Editing a minibinder against a DJ-1/PfpI domain-containing protein

The target was a DJ-1/PfpI domain-containing protein from an Anaerolineae bacterium.

Target sequence: MPQHNLYVFVLWADGFLEAAATIFVTELRRAGIRVKVIGISRQYSKGIYGLALTPDLTLSQATALLSQITHLIIPATSSAVQRLKNNPYVTTFFEQINRYHIPILIGDDAAEISMFLEGTVTVFPADSEDLVSFARQVAERKVGF

Starting binder: SADEELLVITLPEDGLKVYIVLPDDDEEVDPAAQLKVLQEIRGHLRSVYGDKIDLEEFDANFDRAEEAVRARM

Every structure and binding effect described here was predicted by computation rather than measured.

Design 1. The starting binder was the first template for editing. In p.Asp14Glu/p.Tyr49Ser, the replaced loop aspartate had grazed target Arg29, and the helix tyrosine had rested against target Thr26. Predicted binding was preserved. Neither new residue held a contact, while binder Ile20 gained one with target Leu51. The binder's Tyr49 appeared dispensable in this pairing.

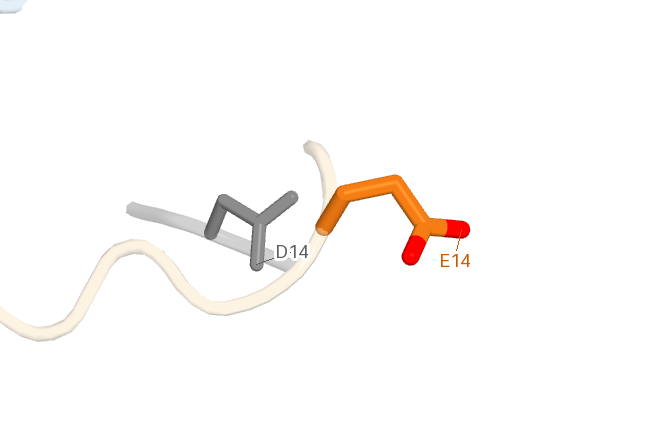
The p.Asp14Glu edit, old side chain in gray and new in orange, with no target residue (blue in close-ups) near enough to draw. These views use one predicted model apiece and draw its polar contacts as dashes; a bond that most other predictions lack is treated as absent in the text.

Design 2. The edit p.Ser47Tyr enlarged a helix residue that had brushed target Arg30. With it swapped in, the binder was predicted to bind much like the template. The tyrosine only skimmed target Arg30 and Arg136, probably burying too little surface to matter.

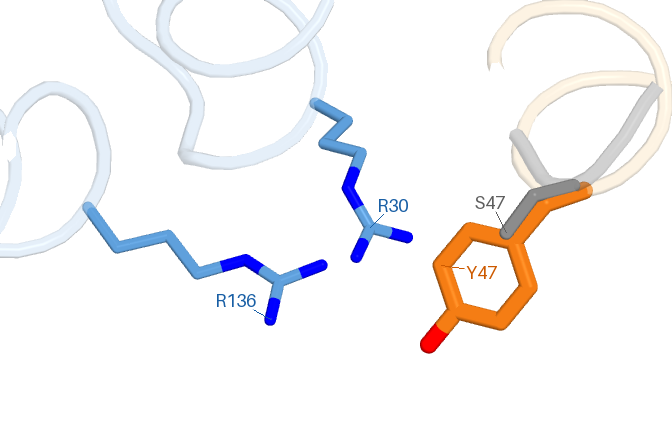
The p.Ser47Tyr edit with target Arg30 and Arg136.

Design 3. On the binder's second strand, p.Tyr19Phe removed the hydroxyl from a residue that lay against target Ala52 and Thr54 and paired its backbone with Ala52. The computed effect on binding was neutral. Phenylalanine kept those interactions and added target Tyr44, suggesting that the hydroxyl contributed little.

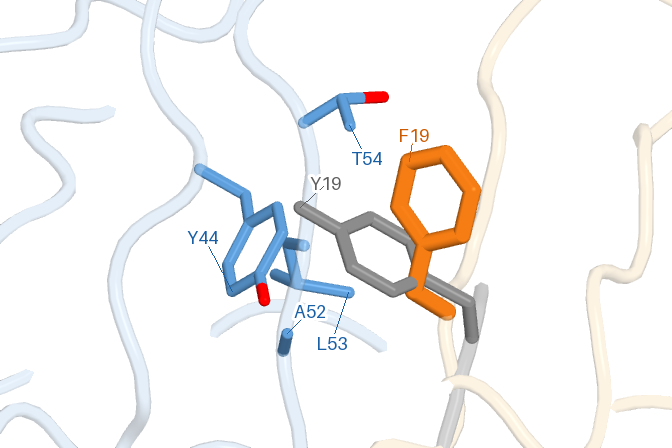
The p.Tyr19Phe edit with target Tyr44, Ala52, Leu53 and Thr54.

Design 4. The edit p.Val29Tyr replaced a loop valine that leaned on target Tyr49. Given this edit, the binder was expected to bind no differently. The ring spread across target Ile48, Tyr49 and Gly50, and binder Glu4 gained a salt bridge to target Lys46. The contacts did not explain why this brought no benefit.

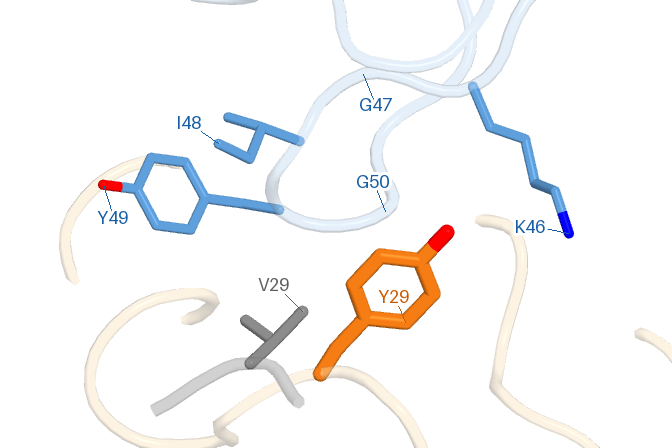
The p.Val29Tyr edit with the target stretch from Lys46 to Gly50.

Design 5. In the helix, p.Ala33Gln lengthened another residue touching target Tyr49. The variant was expected to bind about as tightly as the template. Glutamine met the same tyrosine; elsewhere, binder Val18 gained target Leu51 and binder Leu16 lost target Val25, perhaps an even trade.

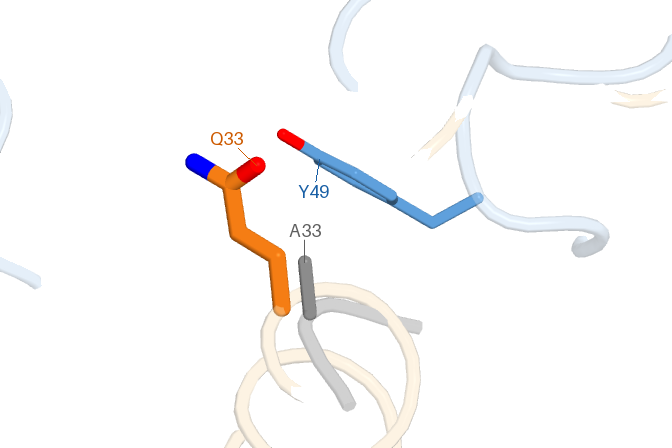
The p.Ala33Gln edit with target Tyr49.

Design 6. The edit p.Ile41Met changed a helix residue nestled against target Glu18, Ala19 and Leu51. The modelled complex held about as tightly as the template's. Methionine retained these partners and reached target Thr22, so a flexible hydrophobic chain apparently served as well as a branched one.

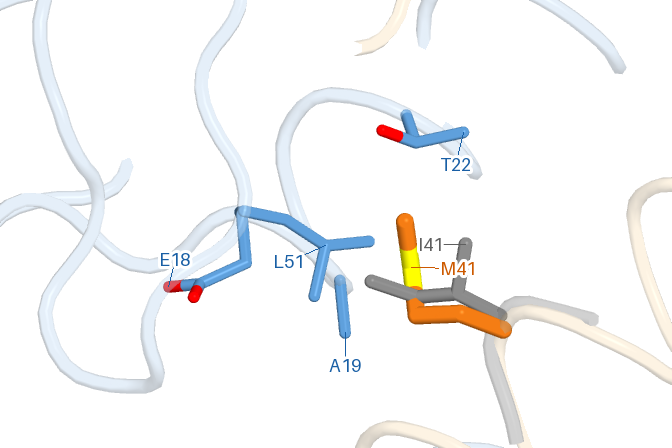
The p.Ile41Met edit with target Glu18, Ala19, Thr22 and Leu51.

Design 7. Two loop residues changed in p.Asp14Met/p.Val29Leu: the aspartate that grazed target Arg29 and the valine on target Tyr49. Predicted binding was impaired. Methionine touched target Thr26 and made a backbone hydrogen bond to Arg29, leucine stayed on target Tyr49, and binder Ile20 gained target Leu51. These contacts did not account for the loss, and neither edit was tested alone.

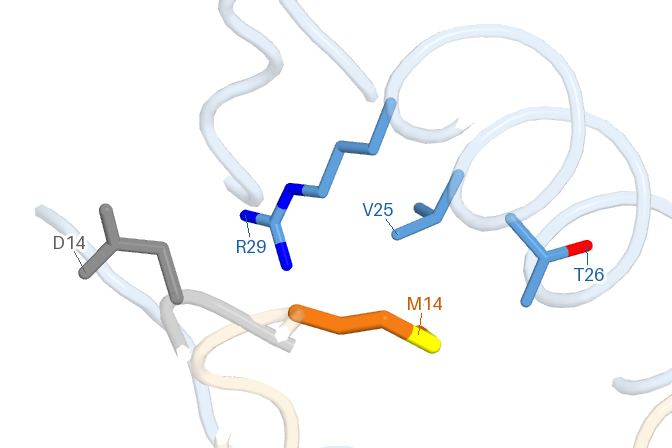
The p.Asp14Met edit with target Val25, Thr26 and Arg29.

Design 8. The edit p.His44Gln replaced a helix histidine that sat against target Ile23 and Glu27 and hydrogen-bonded to Thr26. With glutamine swapped in, the design ended up a stronger predicted binder and became the template. Glutamine kept the Ile23 contact and bonded to both Thr26 and Glu27; its flexible amide, both donor and acceptor, may have suited that polar pair better. Binder Val48 also gained target Thr26, while binder Tyr19 lost target Thr54.

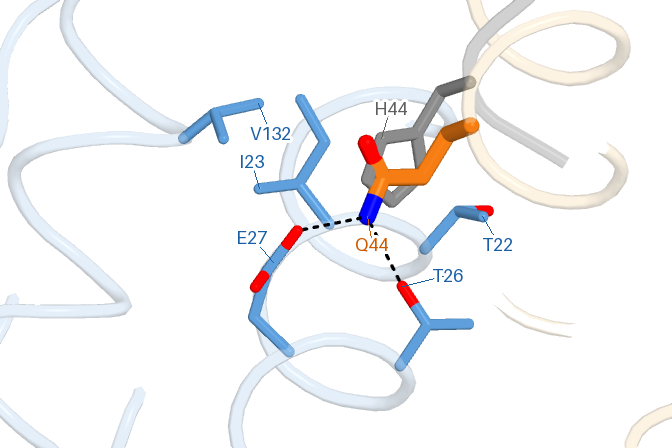
The p.His44Gln edit with target Thr22, Ile23, Thr26, Glu27 and Val132.

Design 9. Before p.Asp14Tyr/p.Gln34Met, the template's Asp14 backbone hydrogen-bonded to target Arg29, and its helix residue Gln34 bonded to the backbone of target Tyr49. The predicted effect was neutral. Tyrosine kept the backbone bond, while methionine settled against target Tyr49 and Gly50, possibly offsetting the lost hydrogen bond. Binder Gly15 also bonded to Arg29, and binder Val37 reached target Glu18.

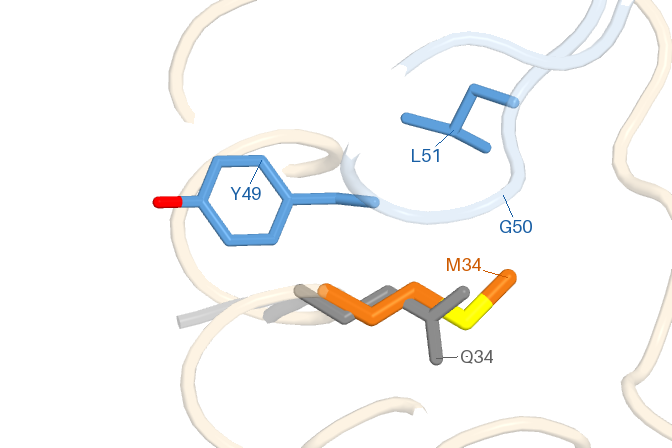
The p.Gln34Met edit with target Tyr49, Gly50 and Leu51.

Design 10. The pair p.Asp14Pro/p.Ile41Val altered the aspartate bonded to target Arg29 and shortened the isoleucine, which now touched target Glu18, Ala19 and Thr22. Given both edits, the binder was predicted to bind no differently. Proline retained the backbone bond, valine contacted target Ala19 and Leu51, and binder Val37 picked up Glu18, perhaps compensating for the smaller side chain.

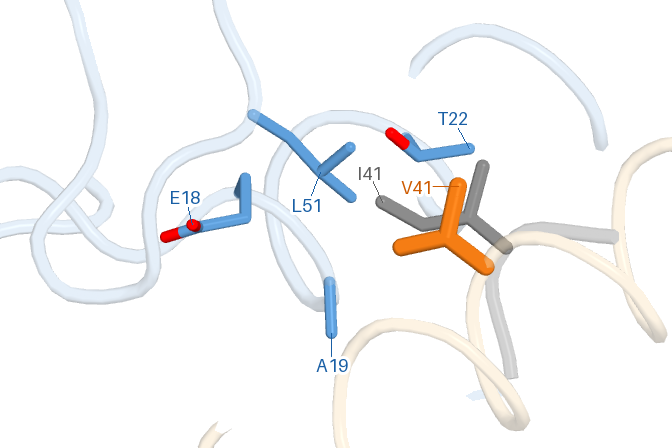
The p.Ile41Val edit with target Glu18, Ala19, Thr22 and Leu51.

Design 11. In p.Lys17Asn/p.Val48Met, the strand lysine had paired backbones with target Thr54, and the helix valine had touched target Thr26 and Arg30. The variant was expected to bind more weakly than the template. Asparagine only brushed Thr54, methionine added target Arg29, and binder Tyr49 lost Thr26. Disrupted strand pairing or crowding along the helix could have been responsible, but the edits were not separated.

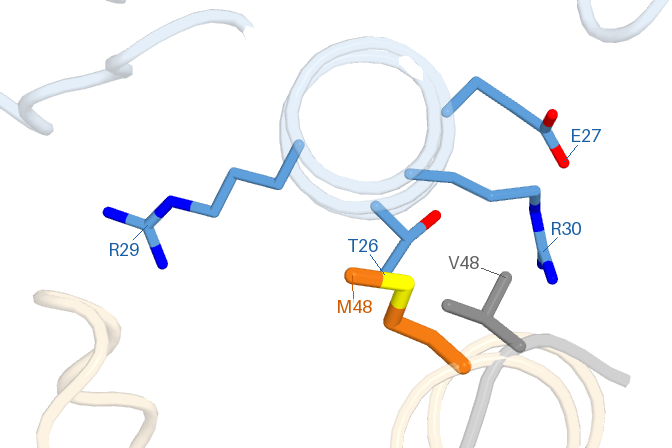
The p.Val48Met edit with target Thr26, Glu27, Arg29 and Arg30.

Design 12. On its own, p.Asp14Glu lengthened the loop residue whose backbone bonded to target Arg29. The computed complex was about as tight as the template's. Glutamate formed salt bridges with target Arg29 and Lys36 but approached target Asp56, whose like charge may have cancelled the gain. Binder Tyr19 regained target Thr54.

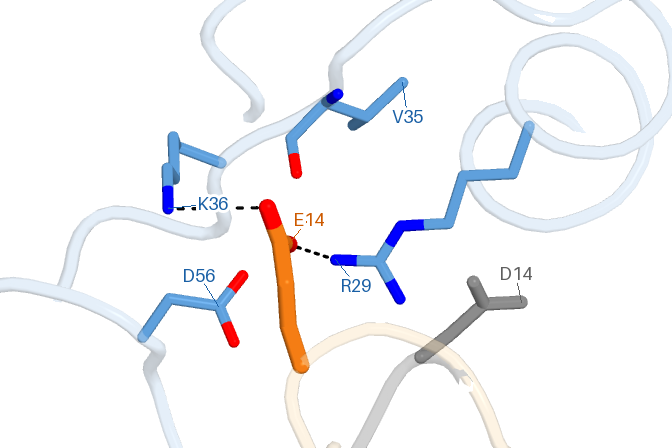
The p.Asp14Glu edit with target Arg29, Val35, Lys36 and Asp56.

Design 13. The edit p.Tyr19Gln removed the ring from the strand residue that paired backbones with target Ala52. Modelled binding was preserved. Glutamine hydrogen-bonded to target Thr54 instead, suggesting that one polar interaction could stand in for another and that no ring was required.

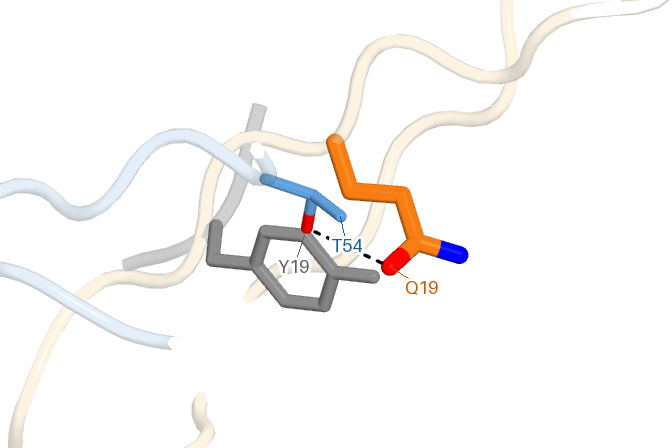
The p.Tyr19Gln edit with target Thr54, the old binder superimposed on the new pose.

Design 14. The edit p.Glu27Leu replaced a binder loop residue that had no lasting hold on the target. With leucine swapped in, predicted binding ended up much like the template's. Leucine found no steady partner either, which probably explained the indifference.

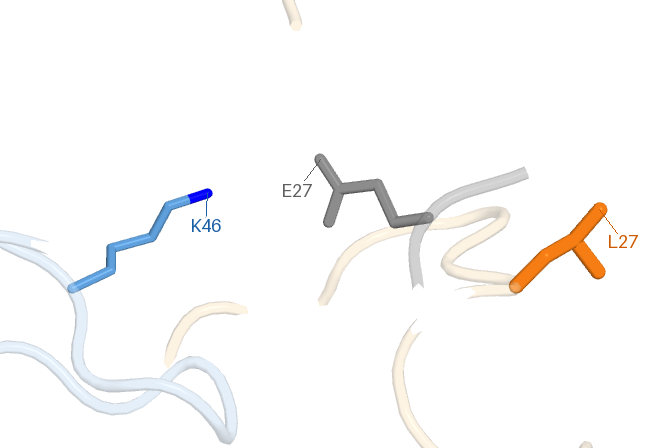
The p.Glu27Leu edit with target Lys46.

Design 15. The pair p.Leu7Ile/p.Glu13Asp changed a first-strand residue and a loop residue, neither in steady contact with the target. Given these edits, the binder was predicted to bind better, and both joined p.His44Gln in the template. Isoleucine remained off the interface, while aspartate lay against target Arg29. Binder Lys17 gained a further backbone hydrogen bond to target Thr54, and binder Val37 met target Glu18. The shorter acid may have suited the arginine, or the branched isoleucine may have steadied its strand; neither could be credited alone.

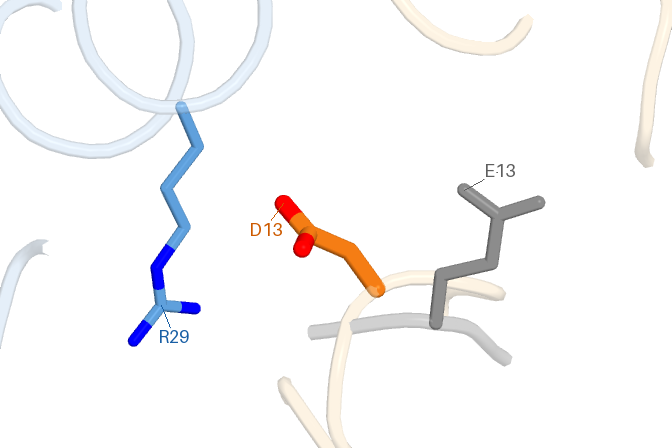
The p.Glu13Asp edit with target Arg29.

Design 16. In p.Glu4Asn/p.Ala33Leu, the loop glutamate had formed a salt bridge with target Lys46, and the helix alanine had rested on target Tyr49. The variant was expected to bind more weakly than the template. Both replacements merely grazed those partners, and binder Gln34 lost its bond to the target Tyr49 backbone. The missing charge or a poorly fitting leucine might have been the cause, although size alone seemed insufficient, since glutamine had been tolerated at binder position 33.

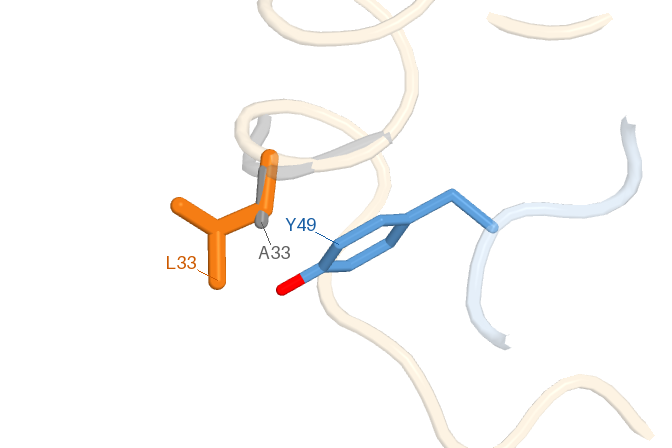
The p.Ala33Leu edit with target Tyr49.

Design 17. The edit p.Val37Glu put a charge where a helix valine had touched target Glu18 and Tyr49. The modelled complex bound less tightly than the template's. Glutamate added contacts with target Ala19 and Leu51, including a hydrogen bond to the Ala19 backbone, but sat close to the negative Glu18. Repulsion plausibly outweighed those gains. Binder Val18 also gained target Leu53, while binder Lys17 lost its added bond to target Thr54.

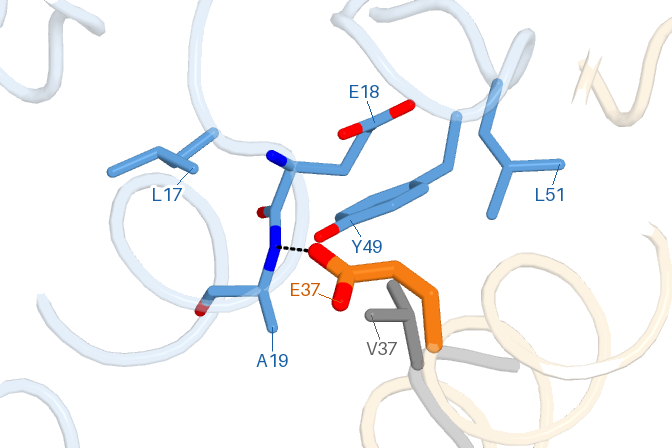
The p.Val37Glu edit with target Leu17, Glu18, Ala19, Tyr49 and Leu51.

Design 18. The edit p.Ser1Asn changed the binder's first residue, which had no stable target contact. The predicted complex was about as tight as the template's. Asparagine likewise engaged nothing, presumably lying too far from the interface.

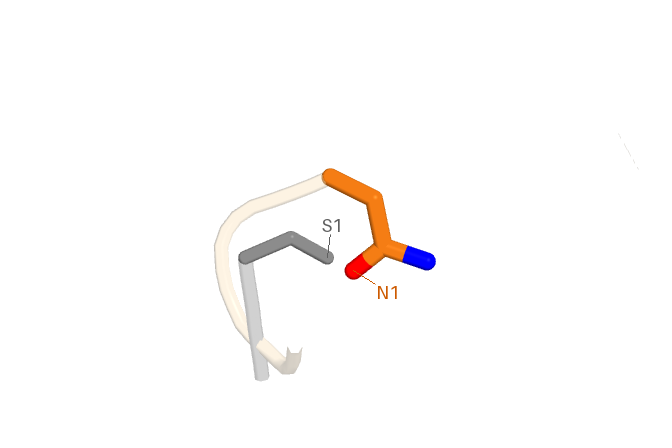
The p.Ser1Asn edit, with no target residue near enough to draw.

The best predicted binder overall was design 15, which carried p.Leu7Ile/p.Glu13Asp/p.His44Gln. It was computed to bind better than the starting design, with a confidently modelled interface.

Final binder: SADEELIVITLPDDGLKVYIVLPDDDEEVDPAAQLKVLQEIRGQLRSVYGDKIDLEEFDANFDRAEEAVRARM

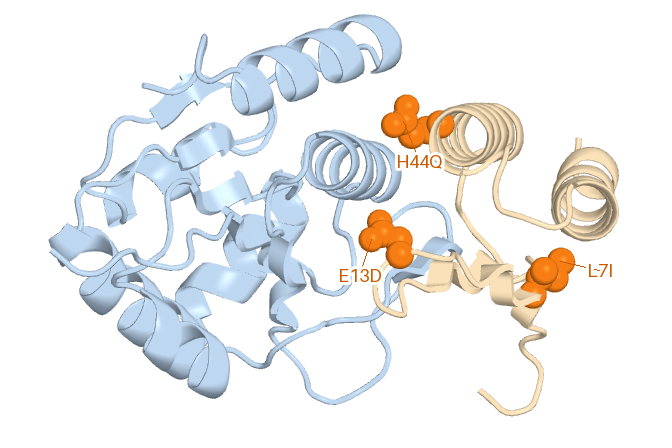
The final complex, with the target in pale blue, the binder in pale orange and side chains that differ from the start as orange spheres.

Taken together, the predictions favored a binder that gripped this target with a strand and a helix. Binder Lys17, Tyr19 and Val21 paired backbones with target Thr54, Ala52 and Gly50, with tyrosine, phenylalanine or glutamine acceptable at position 19. Hydrophobic binder residues 18, 20, 38 and 41 surrounded target Leu51, and position 41 accepted isoleucine, methionine or valine. Binder residues 29, 33, 34 and 37 gathered around target Tyr49. Glutamine was preferred to histidine at binder position 44, facing target Thr26 and Glu27, and binder Asp13 beside target Arg29 was favored in combination with binder Ile7.

The predictions disfavored an acid in place of the binder's nonpolar Val37, next to target Glu18. Less certainly, because the edits came in pairs, they favored keeping binder Glu4 opposite target Lys46, along with binder Lys17 and Val48, and avoiding leucine at binder position 33 or methionine at 14 combined with leucine at 29. Extra contacts alone did not reliably improve predicted binding; well-matched polar groups and intact strand pairing appeared to be better guides.